The target is a LuxR family transcriptional regulator.

Target sequence: MEKTQDKLLFLLADDHSIIRQGLEIIIKELFLNATVNHANNLTETFSLVSNLNVDVLILDISFPEGNSLSIISEIIKIKPKTKVLIFTAYDEEFYALRYIKAGASGYLNKLSSEEEIKLAINNIIIKGKHISQSIQDKILESFISKKPLNPLEGLSDREMEVAILLVKGYGNLEISYMLNIKQNTISTLKNRIFQKLEINNLPSLIELFNLYGDSE

Starting minibinder: KKELESLLAALKKVLSQNENKMTQGEVDVIQSIIDKMSKIIDDDDDDDDDYSEDELVEFARLFIFIFW

Structure prediction before any mutation:
């Protein structure tokens, strides 16, 4: 009578099959009778969510088509009972709030241990959410301080990747190699970052990260 | 409209059910959102403050999510 959790439907959306296979093993250890489906792109992910009653969608940020941010709100509109757990290599400090605001139920780093992954999945099932206290505190502080939402949230995921590396002191050539994109593209992104943030130079970018980004 | 009233009802429920588990700061934040949303529903002078209706809805959803 109390084994309804064993009939859960999971959807694993990541373009790396190794990640999906590892998650499936963990899920089957937690929920022996769970059904696990796979998607390797955003189009397939949205199609499967639309046609199935997915209980938990475990979703990466980065796909060949782009980032997953845009489909989260659409998923929640058509399937409000689906819990979305973001599972990604992207740093929680800079990405989690924007995905939680889009409707994700949780955020987990791919570097997490097997035990942490199991805890997150259980929290999503039992509590309906898995978010760190740090993120909860950021949301409260944003309202209390009456500051505009973190201006770094206006950056695209690609712009955020570049901004983080700039703040760490990497030059355009190094960033080009690290992100596997052309230096012309780095220069264009850099100009967009500065324009969106209304700054003119790197020291000002570093200052914004000190004010609104909690990590270096 | 009906969404705003639904969110307000949910916020009031969150507060009443969880007040003993919250810090005073958390209580004050939720009460402030309740007050601001109530003014919008009553069609008072509601938008001259720090937050638009859309921003209040966004915060309301986040706080319901956090504390429910």
């Amino acid at each position: 009578m109390e084994k309804t959790q064993d009939k859960l439907l999971f959807l694993l959306a990541d373009d790396h099959s190794i990640i999906r296979q590892g998650l499936e093993i963990i899920i089957k250890e937690l929920f022996l009778n769970a059904t696990v489906n796979h998607a390797n792109n955003l189009t397939e992910t949205f199609s499967l969510v639309s046609n199935l009653n997915v209980d938990v969608l475990i979703l990466d940020i980065s796909f060949p088509e782009g980032n997953s941010l845009s489909i989260i709100s659409e998923i929640i509109k058509i399937k409000p009972k689906t819990k979305v757990l973001i599972f990604t290599a992207y740093d929680e400090e800079f990405y989690a709030l924007r995905y939680i605001k889009a409707g994700a139920s949780g955020y987990l780093n791919k570097l997490s241990s097997e035990e942490e992954i199991k805890l997150a999945i259980n929290n999503i099932i039992i509590k309906g959410k898995h978010i760190s206290q740090s993120i909860q505190d950021k949301i409260l502080e944003s309202f209390i301080s009456k500051k505009p939402l973190n201006p770094l949230e206006g950056l695209s995921d690609r712009e955020m990747e570049v901004a983080i590396l700039l703040v760490k002191g990497y030059g355009n050539l190094e960033i080009s190699y690290m992100l596997n994109i052309k230096q012309n593209t780095i220069s264009t992104l850099k100009n967009r970052i500065f324009q969106k943030l209304e700054i003119n130079n790197l020291p000002s970018l570093i200052e914004l990260f000190n004010l609104y980004g909690d990590s270096e | 409209k009906k969404e705003l009233e639904s969110l307000l009802a949910a916020l009031k429920k969150v507060l009443s059910q969880n007040e003993n588990k919250m810090t005073q700061g958390e209580v004050d934040v939720i009460q402030s959102i309740i007050d601001k949303m109530s003014k919008i529903i009553d069609d008072d002078d509601d938008d001259d403050d720090d937050y638009s209706e859309d921003e209040l809805v966004e915060f309301a959803r986040l706080f319901i999510f956090i504390f429910w």

All structures and binding changes here come from a computational model of predicted interfaces, and none is measured.

Round 1 tests W68Q on the starting design, which serves as the template, the best design so far. Model output: unaltered binding. The binder's C-terminal W68 only grazes target K129, as does the glutamine, so the large ring seems to add little. Binder F63 loses contact with target F143, and binder I66 its backbone hydrogen bond to K129, at no evident cost. The mutation is not kept.

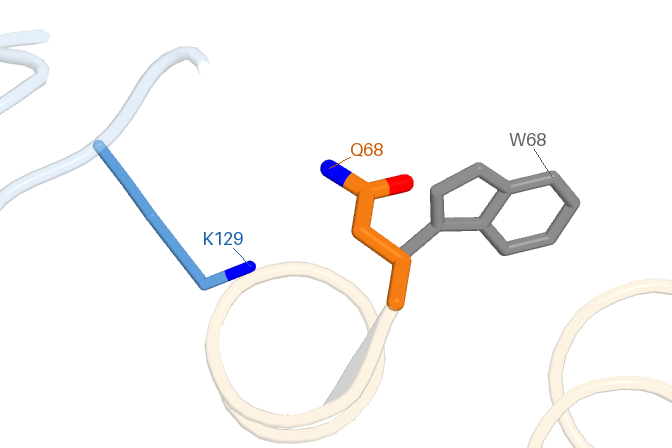
W68Q beside target K129, with the old side chain in gray, the new one in orange and target residues in blue. Here and below, any dashes link polar atoms that lie close in one sampled model; a bond that most other predictions lack is treated as absent in the text.

Round 2 is S32E, in binder helix 2. Versus the template, it is predicted to bind about equally well. Serine and glutamate both rest against target F143, whose ring offers no partner for the added charge. Binder E58 picks up target L149, but the template stays.

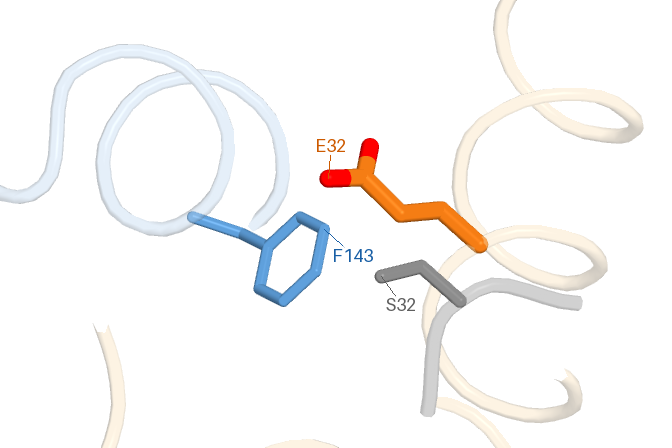
S32E with target F143.

Round 3 pairs D50N with L62Y. I read the prediction as a loss for binding. Neutral N50, in a binder loop, gives up the aspartate's salt bridge to target K146. In helix 3, Y62 keeps the leucine's contacts with target K101 and I139 and adds L97 and L149, but binder E58, F63 and F65 each lose an interaction. Either the missing charge or the added bulk could be responsible, and both mutations are dropped.

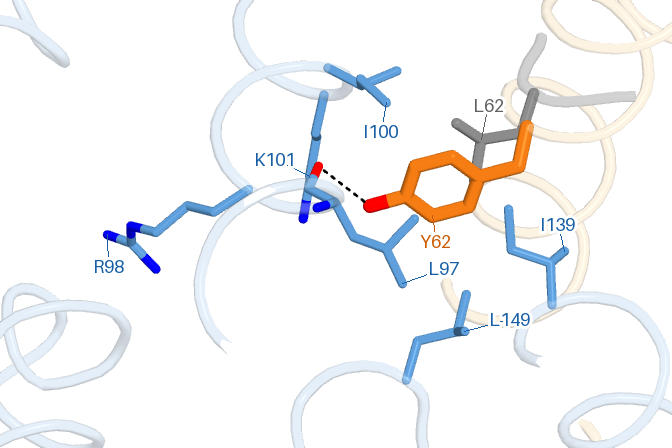
L62Y among target L97, R98, I100, K101, I139 and L149.

Round 4 is F67R. Model output: severely impaired binding. F67, at the end of binder helix 3, lies against target L140, and with arginine there the binder cannot be placed reliably. A flexible, charged side chain is probably a poor cover for this hydrophobic spot. F67 stays.

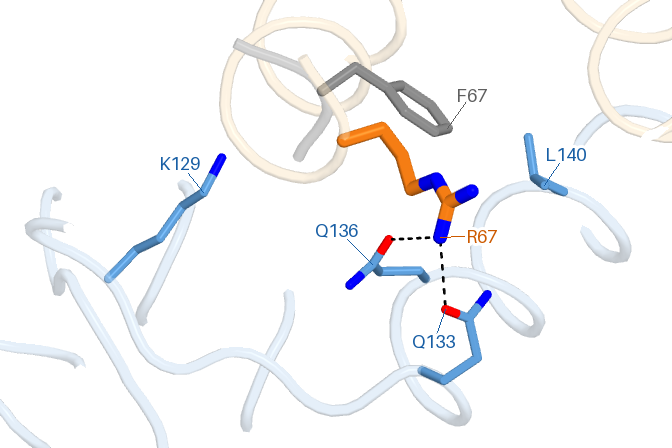
F67R with target K129, Q133, Q136 and L140.

Round 5 combines L56V, F63Y and I66L, all in binder helix 3. Against the template, the variant is predicted to bind worse. L56 only brushes target F143, whereas F63 sits against I139, L140 and F143, and I66 meets Q136, I139 and the backbone of K129. A hydroxyl on the ring or a reshaped I66 might disturb that fit, but the variant's placement is too uncertain to tell. None is kept.

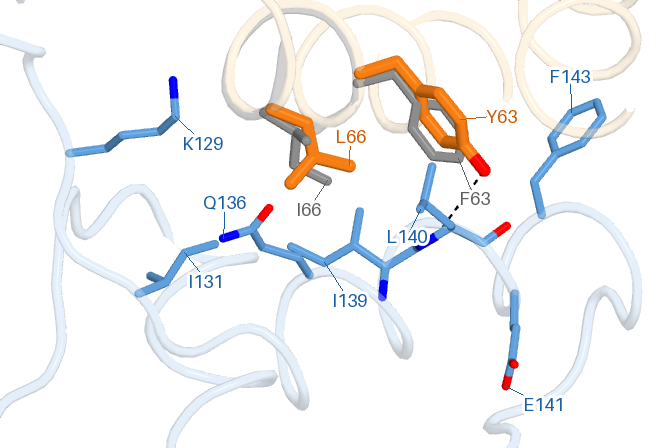
I66L and F63Y with target K129, I131, Q136, I139, L140, E141 and F143.

Round 6 brings E58K, F59M and I66P. As I see the prediction, this is a large loss, with no dependable bound structure. Each mutation is a plausible cause: K58 replaces the salt bridge to target K101 with a like charge, M59 removes a ring from target S142 and F143, and proline may distort the binder backbone where it bonds to target K129. All are discarded.

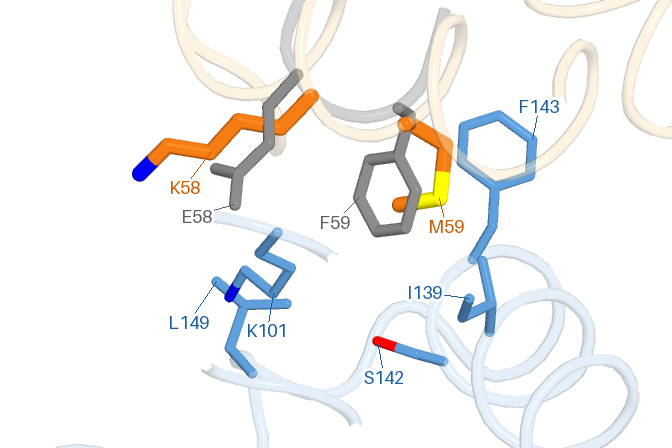
F59M and E58K, laid onto the earlier design's pose, with target K101, I139, S142, F143 and L149.

Round 7 pairs S32D with W68S. Model output: essentially unchanged binding. D32 still touches target F143, S68 makes a backbone hydrogen bond to target K129, and binder E58 reaches target L149. Both mutated positions appear to tolerate small polar residues, but the new contacts bring no clear benefit, and the template stands.

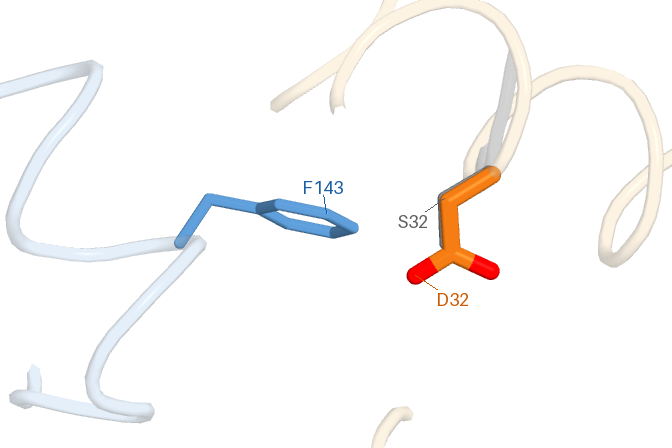
S32D next to target F143.

Round 8 combines V29I, Y51V and F67Y. Relative to the template, predicted binding is far worse. V29, in binder helix 2, nestles among target L140, F143 and I144, while loop residue Y51 covers target F143 and K146. The variant enlarges the first, strips the ring from the second and adds a hydroxyl to F67 near target L140. Without a trustworthy pose these effects cannot be separated, and none carries forward.

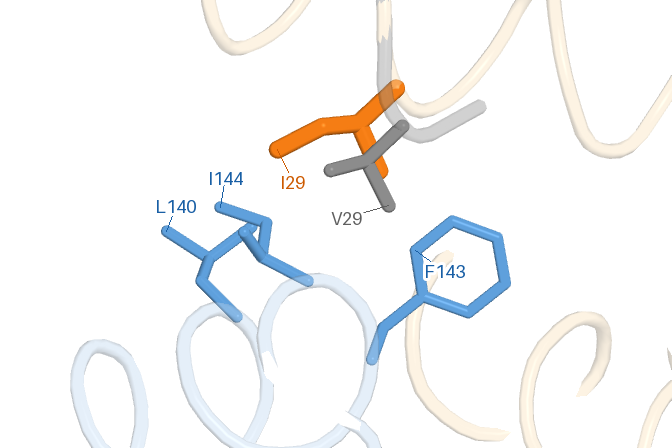
V29I with target L140, F143 and I144.

Round 9 is F59Y. I take the prediction as a non-event for binding. The tyrosine keeps the contacts with target S142 and F143, adds L149, and hydrogen bonds to S142 and the backbone of both S142 and F143. Binder E58 also gains L149. The new bonds may only repay the cost of taking the hydroxyl out of water. F59 stays.

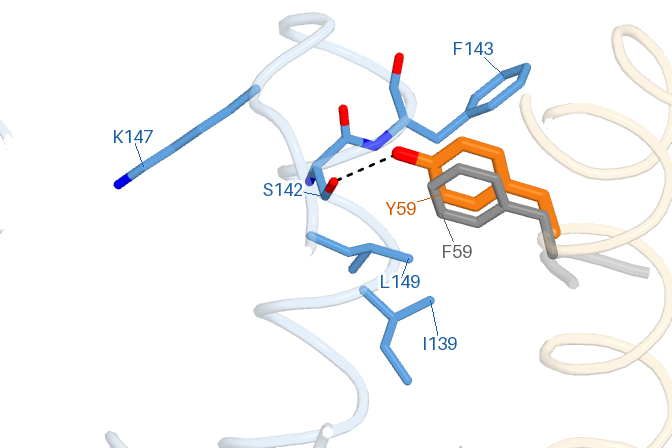
F59Y with target I139, S142, F143, K147 and L149.

Round 10 pairs I33L with E58D. Model output: improved binding. L33, in binder helix 2, touches target F143 as isoleucine does. The shorter D58 keeps the salt bridge to target K101 with less packing, and binder E26 and V29 lose target L140. These contacts do not explain the gain, though leucine generally suits a helix better and aspartate has less flexibility to lose on binding. Neither is tested alone, and both enter the template.

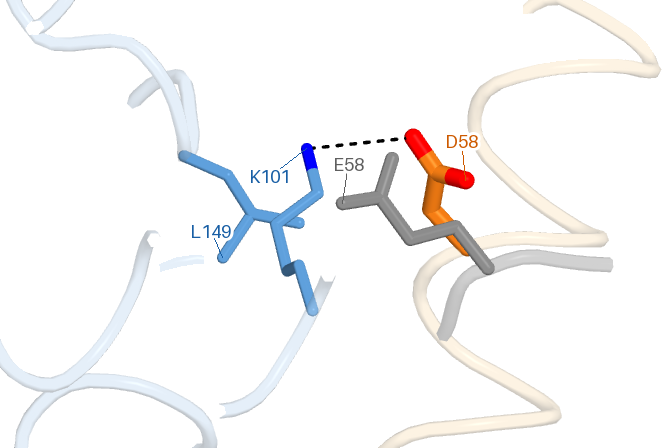
E58D with target K101 and L149.

Round 11 is Y51F. Compared with the new template, it is predicted to bind better. The binder's ring remains against target F143 and K146, while the hydrogen bond to the F143 backbone disappears. I infer that the ring does the useful work and that the hydroxyl costs more to bury than it returns. F51 is carried forward.

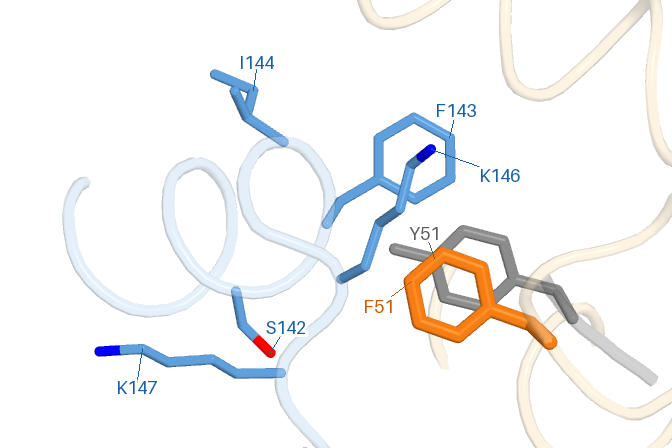
Y51F with target S142, F143, I144, K146 and K147.

Round 12 pairs L33F with F67V. To my eye the prediction is a heavy loss, and the binding mode is unresolved. A ring at binder position 33 may crowd target F143, and valine may be too short to cover target L140 as F67 does. The blame cannot be divided, and both are dropped.

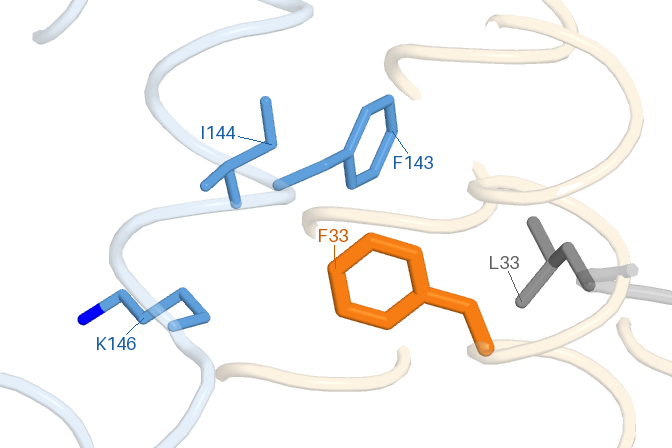
L33F with target F143, I144 and K146.

Round 13 combines F59Y with F67L. Model output: impaired binding. Y59 again hydrogen bonds to target S142, while L67 leaves target L140 and only skims K129. Binder S32 and L62 lose target F143 and L97, respectively, and binder E55 moves away from the like charge of target E153. Since F59Y alone is neutral on the earlier template, F67L is the likelier cause, suggesting that hydrophobicity without the ring is insufficient. The template is unchanged.

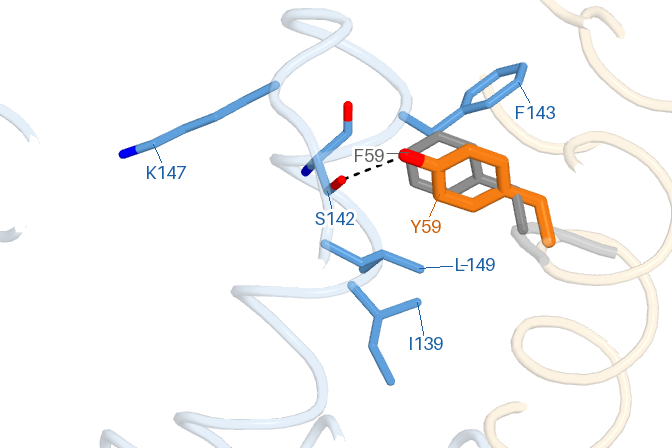
F59Y beside target I139, S142, F143, K147 and L149.

Round 14 brings G25K, S32E and W68Q. Versus the template, the variant is predicted to bind better. In binder helix 2, K25 forms a salt bridge with target E141 where glycine has no lasting contact, and E32 adds one with target K146 while staying against F143. Q68 makes a backbone hydrogen bond to target K129, although binder K36 now lies near the like charge of K146. S32E and W68Q are each neutral on the starting design, which hints at G25K, but the context differs and E32's bridge is new. All three join the template.

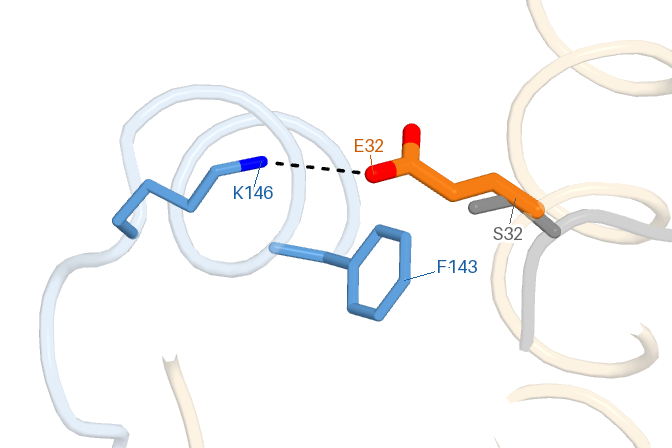
S32E with target F143 and K146.

Round 15 is L56M. I read the prediction as a loss. The leucine's light touch on target F143 gives way to no stable target contact. So slight a contact hardly explains the result; flexible methionine may also support the binder's own fold less well. L56 stays.

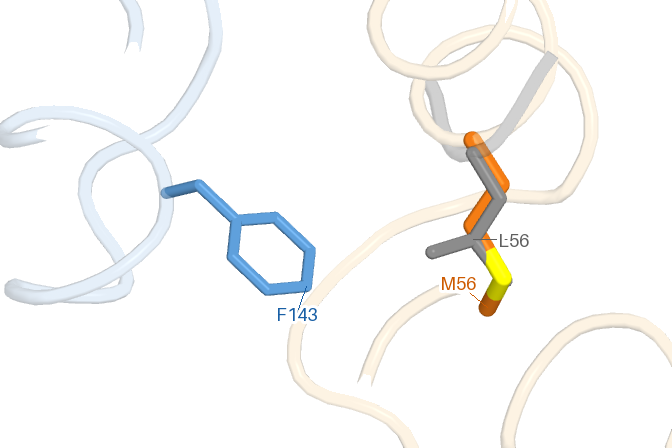
L56M near target F143.

Round 16 is L56Y. Model output: about the same binding. The tyrosine settles against target F143, while binder K36 loses both its contact with that ring and its closeness to target K146. One contact seems to be traded for another, and the template is retained.

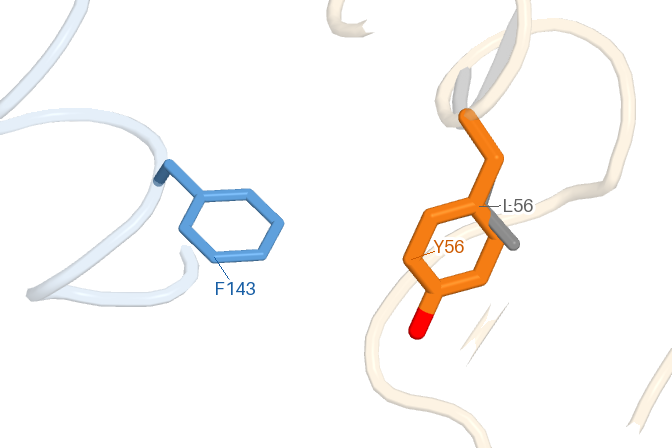
L56Y with target F143.

The best design is the round 14 template, carrying G25K, S32E, I33L, Y51F, E58D and W68Q. It is predicted to bind far better than the start, with a confidently modelled interface.

Final sequence: KKELESLLAALKKVLSQNENKMTQKEVDVIQELIDKMSKIIDDDDDDDDDFSEDELVDFARLFIFIFQ

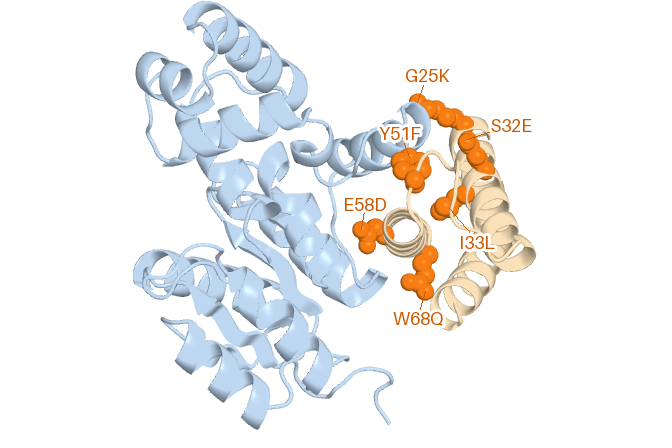
The whole final complex, with the target in pale blue, the binder in pale orange and side chains that differ from the start as orange spheres.

The predictions favor a hydrophobic cover over the target helix bearing I139, L140, F143 and I144, supplied by binder V29, L33, F51, F59, L62, F63, I66 and F67. Phenylalanine is preferred at 67, where every variant with a replacement fares worse, though only arginine is tested alone. At 51 it beats tyrosine, while at 59 either ring serves. Binder F65, never varied, extends the cover to target I100 and I131 and joins I66 and Q68 in backbone hydrogen bonds to target K129.

Around this core, the predictions favor complementary charges: binder D58 facing target K101, D50 and E32 facing K146, and K25 facing E141, although no single bridge is shown to be decisive. Position 68 accepts polar residues, and 56 takes leucine or tyrosine but fares worse with methionine. Extra hydrogen bonds or contacts do not by themselves improve predicted binding. The changes to avoid are replacing F67 and, on evidence from combined mutations only, removing the acids at 50 and 58, adding bulk at 29, 33, 62 or 63, or putting proline at 66.